# Minibinder variants against a cyclophilin-like domain

This site on a cyclophilin-like domain-containing protein from Bacteroidota mixes aromatic rings with charged side chains across a surface built mostly of β-strands. A binder has to cover the rings without stripping water from charges that it leaves unpaired. The starting design is a helical minibinder of 82 residues.

Target sequence: MEQNIIRLTVNGDKTFTATLADNRSARTLKEQLAKGDITVRMEDYGGMEKVGPLDTALPRCDERIETAPGDLILYQGRYFVIYYAANVWSLTRLGKIDNVDGSGLKSALGEGIVTVTLSLAH

Starting binder sequence: MTREEAQELADRIKRIANEARYNPEALRRGAELAAEWFRALGEPDLAEEVLRIGREGIEEGTLYNNVRRVFLLVMEAAARLR

Predicted complex (target, then binder):
Amino acid sequence: MEQNIIRLTVNGDKTFTATLADNRSARTLKEQLAKGDITVRMEDYGGMEKVGPLDTALPRCDERIETAPGDLILYQGRYFVIYYAANVWSLTRLGKIDNVDGSGLKSALGEGIVTVTLSLAH
Amino acid sequence: MTREEAQELADRIKRIANEARYNPEALRRGAELAAEWFRALGEPDLAEEVLRIGREGIEEGTLYNNVRRVFLLVMEAAARLR
Repeated sequence: MEQNIIRLTVNGDKTFTATLADNRSARTLKEQLAKGDITVRMEDYGGMEKVGPLDTALPRCDERIETAPGDLILYQGRYFVIYYAANVWSLTRLGKIDNVDGSGLKSALGEGIVTVTLSLAH
Repeated sequence: MTREEAQELADRIKRIANEARYNPEALRRGAELAAEWFRALGEPDLAEEVLRIGREGIEEGTLYNNVRRVFLLVMEAAARLR
């Protein structure tokens, strides 16, 4: 059975792997990625997250959660979020980047606008 | 207003919102500026939405997320200008 692993490529250069959550939102994302890569233009917000809009909305599975560095989040069904830090809010989990901490992840993503391409690992 | 001027104003609003995430008065001012911008773009429903966000009471822990709502609305609308 294949792992639920995706790849994030930042500005066509640095790459990370992430493990998808087990929910309808993450499964729909995986189905979309099977049809083609997804590219998100992401901006910094609050020094604690990168955020950008998805072209195609995903179903929401909102719950009150506390985020952690590396969490991949869907906000309001249409915003893809990579967290560097903790935030408590009504959010949908999409997955988590493997083997990162907050300062390392923030440094690797860099400041300013980045383009992140999501793809299936296999 | 020219497309370039609209884009520059959107960037300014996003910076104010980003800096306002711990400052309720800056949220209110940023929301008012965003509302003027949305009206100029012909988006009165979005203008009313950001004004509503700016007026909501802000407890510790919710200010970050309310400022984020303003930031995201401006970010998305600005992306459509490109």

All structures and binding effects described here are computed, and none has been measured. Each mutant is made from, and compared with, the best design so far, called the reference.

## Helices 1 and 4 around target Y45

The first mutant combines K14D and Y64F. In binder helix 1, K14 forms a salt bridge with target E43. In helix 4, Y64 rests against target Y45, M48 and N87, with a backbone hydrogen bond to Y45 and another hydrogen bond to target E49. The pair is predicted to weaken binding, and the model cannot place the mutant reliably. Aspartate may repel target E43, and phenylalanine lacks the hydroxyl suited to target E49, but the two effects cannot be separated.

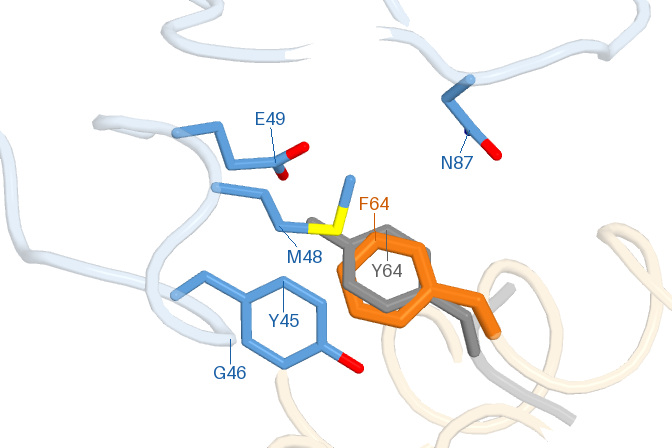
Y64F is shown near target Y45, M48, E49 and N87, with the old side chain gray, the new one orange and target residues blue. Here and below, any dashes link polar atoms that lie close in one sampled model; the text goes by what most predictions agree on, which may be fewer bonds.

R68V replaces a binder arginine that lies against target Y45 and Y75, makes a backbone hydrogen bond to the former and pairs with target E49. This mutant ranks worse and has no dependable bound structure. Valine is short and uncharged, so it probably cannot span the rings or compensate the glutamate.

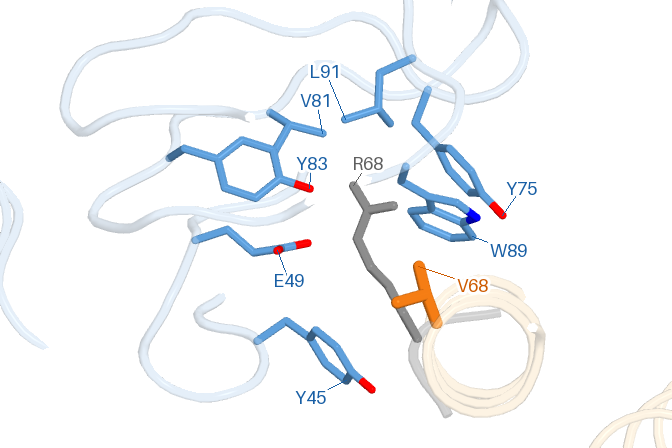
R68V is shown among target Y45, E49, Y75 and Y83.

Y64N and R68P together alter the neighboring binder residues that engage target Y45 and E49. By the model, the mutant is less likely to bind, and its position on the target is uncertain. Asparagine gives up the aromatic surface, while proline removes the positive charge and may distort helix 4.

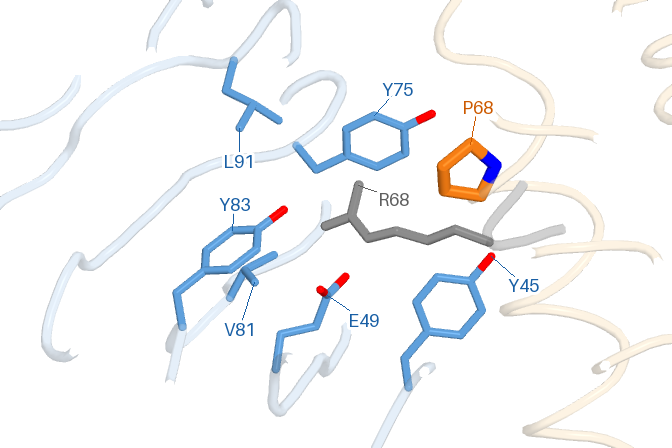
R68P is shown with target Y45, E49, Y75 and Y83.

## Helix 4 along target W89, Y75 and Y79

N65V changes a binder asparagine that hydrogen-bonds to target N87 and touches target W89. Predicted binding weakens, and no reliable complex emerges. Valine cannot form the side-chain hydrogen bond and, being short and a poor helix former, may offer little in exchange.

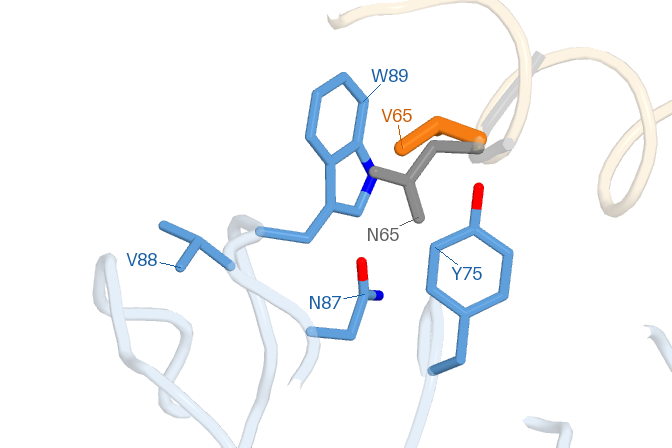
N65V, laid onto the reference pose, is shown beside target N87 and W89.

Another mutant pairs N65V, at the same contact with target N87 and W89, with L72V, at a binder leucine nestled among target V51, Y75 and Y79. It ranks below the reference, without a trustworthy placement. The shorter side chain at binder position 72 may underfill that hydrophobic patch, although N65V already ranks worse on its own.

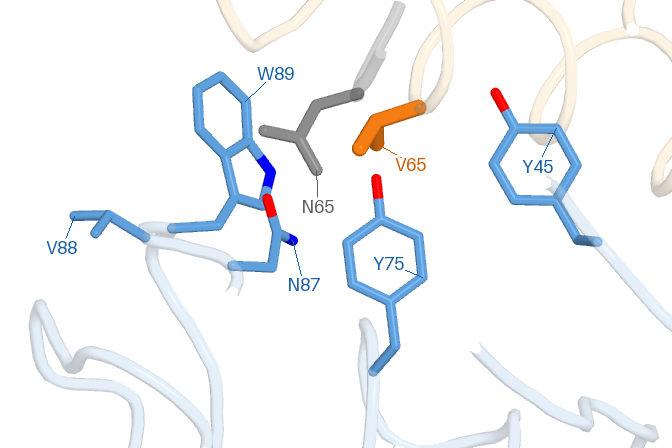
N65V from the double mutant is overlaid on the reference pose near target Y75, N87 and W89.

L72E and E76Q change that leucine and binder E76, which forms a salt bridge with target R78 and a hydrogen bond with target Y79. The model expects weaker binding and settles on no clear arrangement. A carboxylate is probably costly to bury beside target V51, and neutral glutamine cannot preserve the salt bridge.

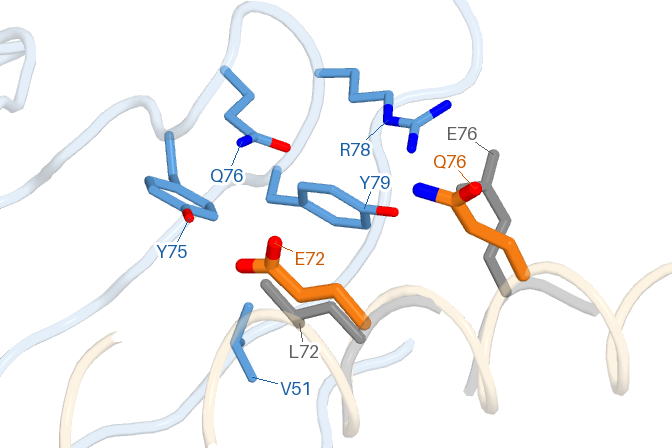
L72E and E76Q are laid onto the reference pose beside target V51, Y75, R78 and Y79.

L72Q and E76R vary the same contacts with the hydrophobic patch and target R78. This combination also ranks worse, with its bound geometry unresolved. Glutamine brings a polar group to the patch, and arginine would face a like charge, so either could be responsible. The starting design remains the reference.

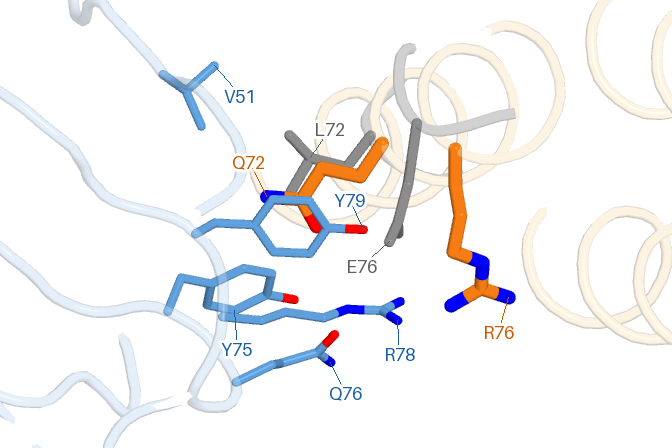
L72Q and E76R are superimposed on the reference pose with target V51, Y75, R78 and Y79.

N65I replaces the binder asparagine next to target N87 and W89, while V67G removes a valine that leans on target Y45. Together they are predicted to strengthen binding greatly, and the mutant becomes the reference. Binder I65 lies against target W89 without the hydrogen bond to N87, binder G67 only grazes target Y45, and binder F71 gains contact with target E43. Isoleucine may cover the tryptophan better than valine does, and glycine may let the helix settle closer to the target. Neither mutation is tested alone, so the gain belongs to the pair.

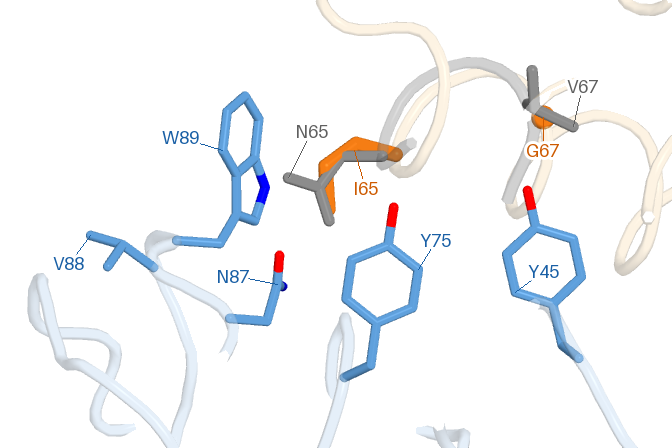
N65I and V67G are shown with target Y45, N87 and W89.

R69D reverses the charge of a helix 4 residue that has only glancing contact with target Y75. The mutant ranks better, and R69D is carried forward. The aspartate hydrogen-bonds to target Y75 and Q76, and binder A17 gains a backbone hydrogen bond to target Y45. A short hydrogen-bond acceptor appears to suit the nearby hydroxyl and amide better than a long arginine does.

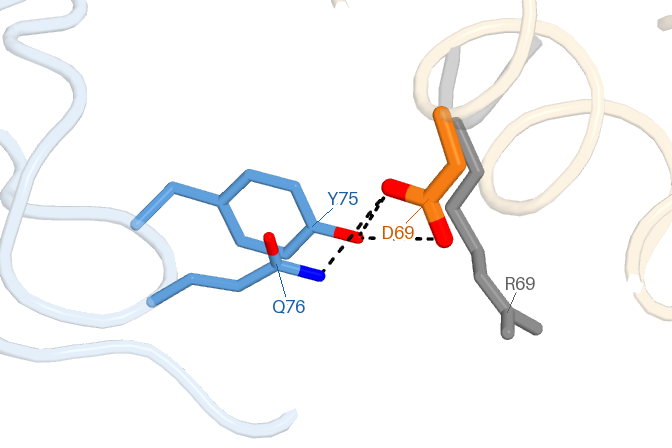
R69D is shown beside target Y75 and Q76.

## Helix 4 and the strand bearing target E43

I65K and F71W change the binder isoleucine on target W89 and the phenylalanine against target E43 and Y45. By the model, binding becomes much less likely. Binder K65 still meets target W89, and binder W71 extends its reach to target D44 and V51, but binder Y64 loses contact with target G46. The larger ring may shift the helix, or lysine may be a poorer partner for the target tryptophan. A wider footprint evidently need not mean a better fit.

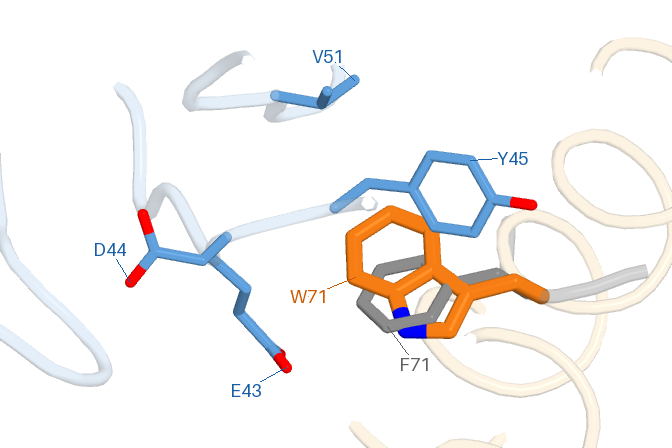
F71W is shown against target E43, D44, Y45 and V51.

M75Q alters a binder methionine touching target E43 and P53, and R82M replaces the binder's terminal arginine, which sits near the like-charged target R41. The mutant ranks far worse. The new glutamine stays against target E43 and hydrogen-bonds to it and to the backbone of target V51, but no longer covers target P53. Binder M82 finds no lasting partner. The new bonds may fail to repay the cost of burying an amide, though a contribution from R82M cannot be excluded.

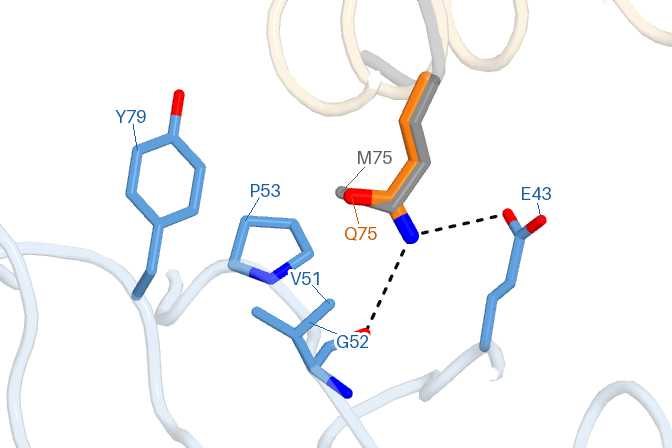
M75Q is shown with target E43, V51, P53 and Y79.

## The surroundings of target Y45 and E49

A17L changes the helix 1 alanine that has a backbone hydrogen bond to target Y45. It comes with R68K, at the arginine that contacts target Y45 and Y75, pairs with E49 and, in this reference, hydrogen-bonds to target Y83. Predicted binding strengthens, and both mutations enter the reference. Lysine retains the arginine's contacts except the bond to target Y83, while binder L17 merely brushes target Y45. These contacts do not explain the gain. Leucine might improve packing within the binder, but its effect is not isolated.

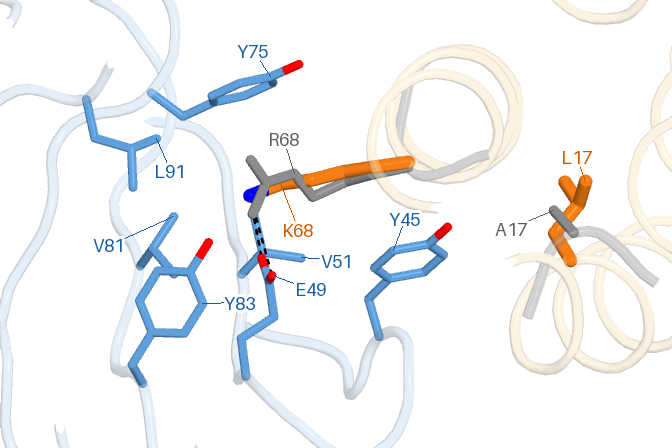
R68K and A17L are shown near target Y45, E49, Y75 and Y83.

A20V enlarges a binder alanine at the fringe of target Y45, and K68Y replaces the lysine paired with target E49. The result ranks worse than the reference. Binder V20 remains peripheral, while binder Y68 reaches target V51 and trades the salt bridge for a hydrogen bond. Binder M75 gains contact with target G52, but binder T62, Y64 and D69 lose their respective contacts with target W89, N87 and Q76. The missing charge, or a shift caused by the added bulk, could account for the decline.

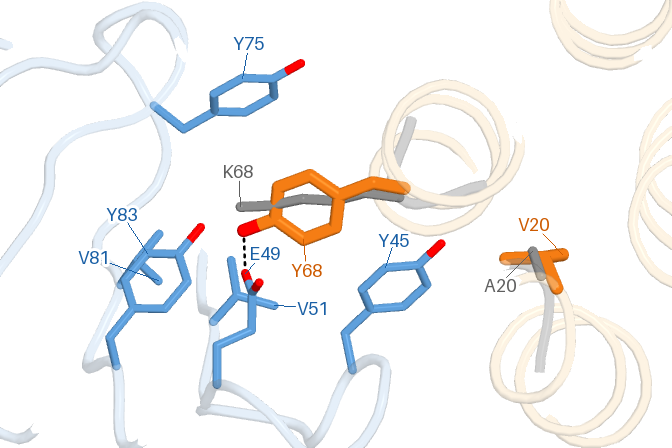
K68Y and A20V are shown with target Y45, E49, V51 and Y75.

G67W puts tryptophan where the binder's glycine scarcely meets target Y45. This single mutation is predicted to weaken binding sharply. The new ring makes hardly any contact with that tyrosine either. Although binder E76 now reaches target P53, binder R21, T62 and Y64 part from target M48, W89 and G46, respectively. Such scattered changes suggest that bulk at position 67 alters how the whole binder sits.

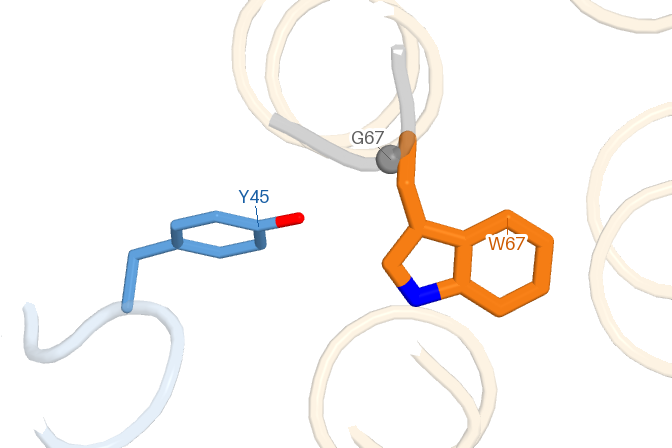
G67W is shown next to target Y45.

Y64M and K68D replace the binder tyrosine and lysine that flank target Y45 and bond to target E49. The model finds this mutant far less likely to bind and yields no convincing complex. Target E49 would lose a hydroxyl partner and face a negative charge in place of a positive one, a plausible reason for so large a drop.

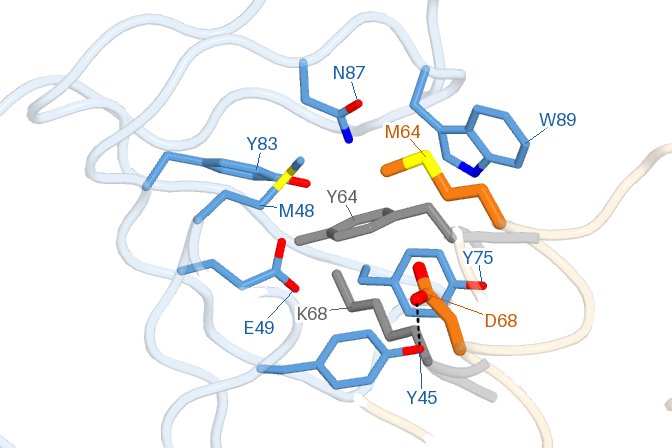
K68D and Y64M are shown among target Y45, M48, E49 and Y75.

R21Y changes a helix 1 arginine resting on target M48, and G67I adds a branched side chain at the binder glycine near target Y45. The pair ranks far below the reference. Binder Y21 only skims target G46, binder I67 presses against target Y45, and binder N18 gains a hydrogen bond to the backbone of target D44. Meanwhile, binder Y64 and F71 lose touch with target G46 and E43, respectively. Crowding at position 67 would agree with the G67W result, although R21Y may also contribute.

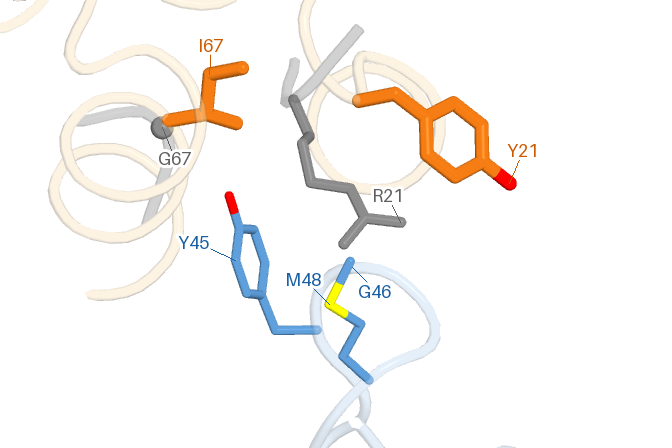
R21Y and G67I are shown with target Y45, G46 and M48.

L17K introduces a charge at a binder leucine that has little contact with target Y45. Predicted binding falls steeply. Lysine is equally marginal to that tyrosine, and binder Y64 loses its contact with target G46. The direct contacts explain little here, but a charge may be poorly tolerated where helix 1 meets the rest of the binder.

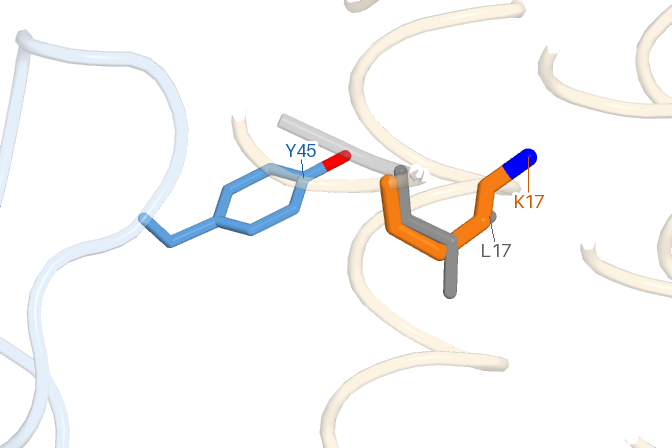
L17K is shown beside target Y45.

## The edges at target W89 and R41

I65L changes the branching of the binder side chain on target W89, and R82Q removes the positive charge near target R41. The mutant ranks worse, leaving the reference unchanged. Binder L65 touches target Y75 as well as W89, and binder Q82 makes no persistent contact. Binder Y64 exchanges target N87 for W89, which binder T62 no longer reaches. The rearrangement suggests that shape matters at position 65, though the effect of R82Q is not separated.

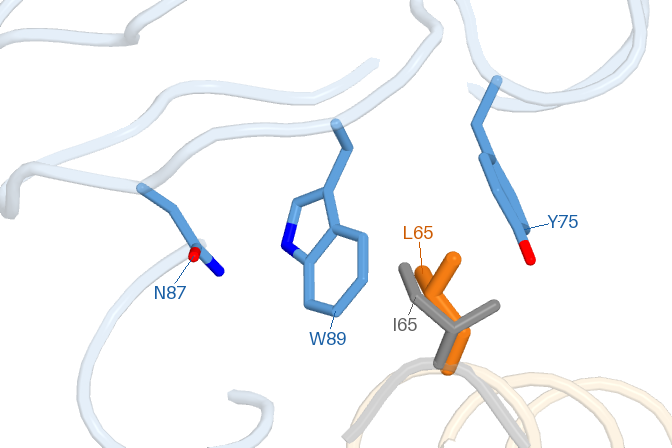
I65L is shown with target Y75, N87 and W89.

## The interface as a whole

The best design overall carries A17L, N65I, V67G, R68K and R69D. It ranks far better than the starting design, and its interface is predicted with confidence.

Final binder sequence: MTREEAQELADRIKRILNEARYNPEALRRGAELAAEWFRALGEPDLAEEVLRIGREGIEEGTLYINGKDVFLLVMEAAARLR

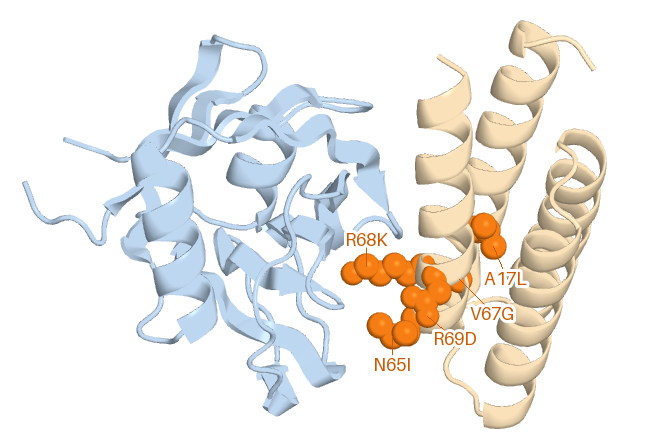
The final complex is shown with the target pale blue, the binder pale orange and the side chains that differ from the start as orange spheres.

The predictions favor a binder whose helix 4 covers the target's aromatic residues while pairing the charges between them. At the center, binder Y64 and a long, positive side chain at position 68 lie against target Y45 and bond to E49. The preferred nonpolar contacts come from binder I65 on target W89, F71 on target E43 and Y45, L72 among target V51, Y75 and Y79, and M75 against target P53. Around them, binder K14 pairs with target E43, binder E76 pairs with target R78, and binder D69 hydrogen-bonds to target Y75 and Q76. R69D is the only improvement isolated by a single mutation.

The model also prefers glycine at binder position 67 and a nonpolar residue at 17, although both make little contact with the target. Single mutations argue against tryptophan at 67, lysine at 17 and valine at 65 or 68. With less certainty, paired mutations argue against replacing binder Y64, enlarging F71, making position 72 or 75 polar, or reversing the charges that face target E43, E49 and R78.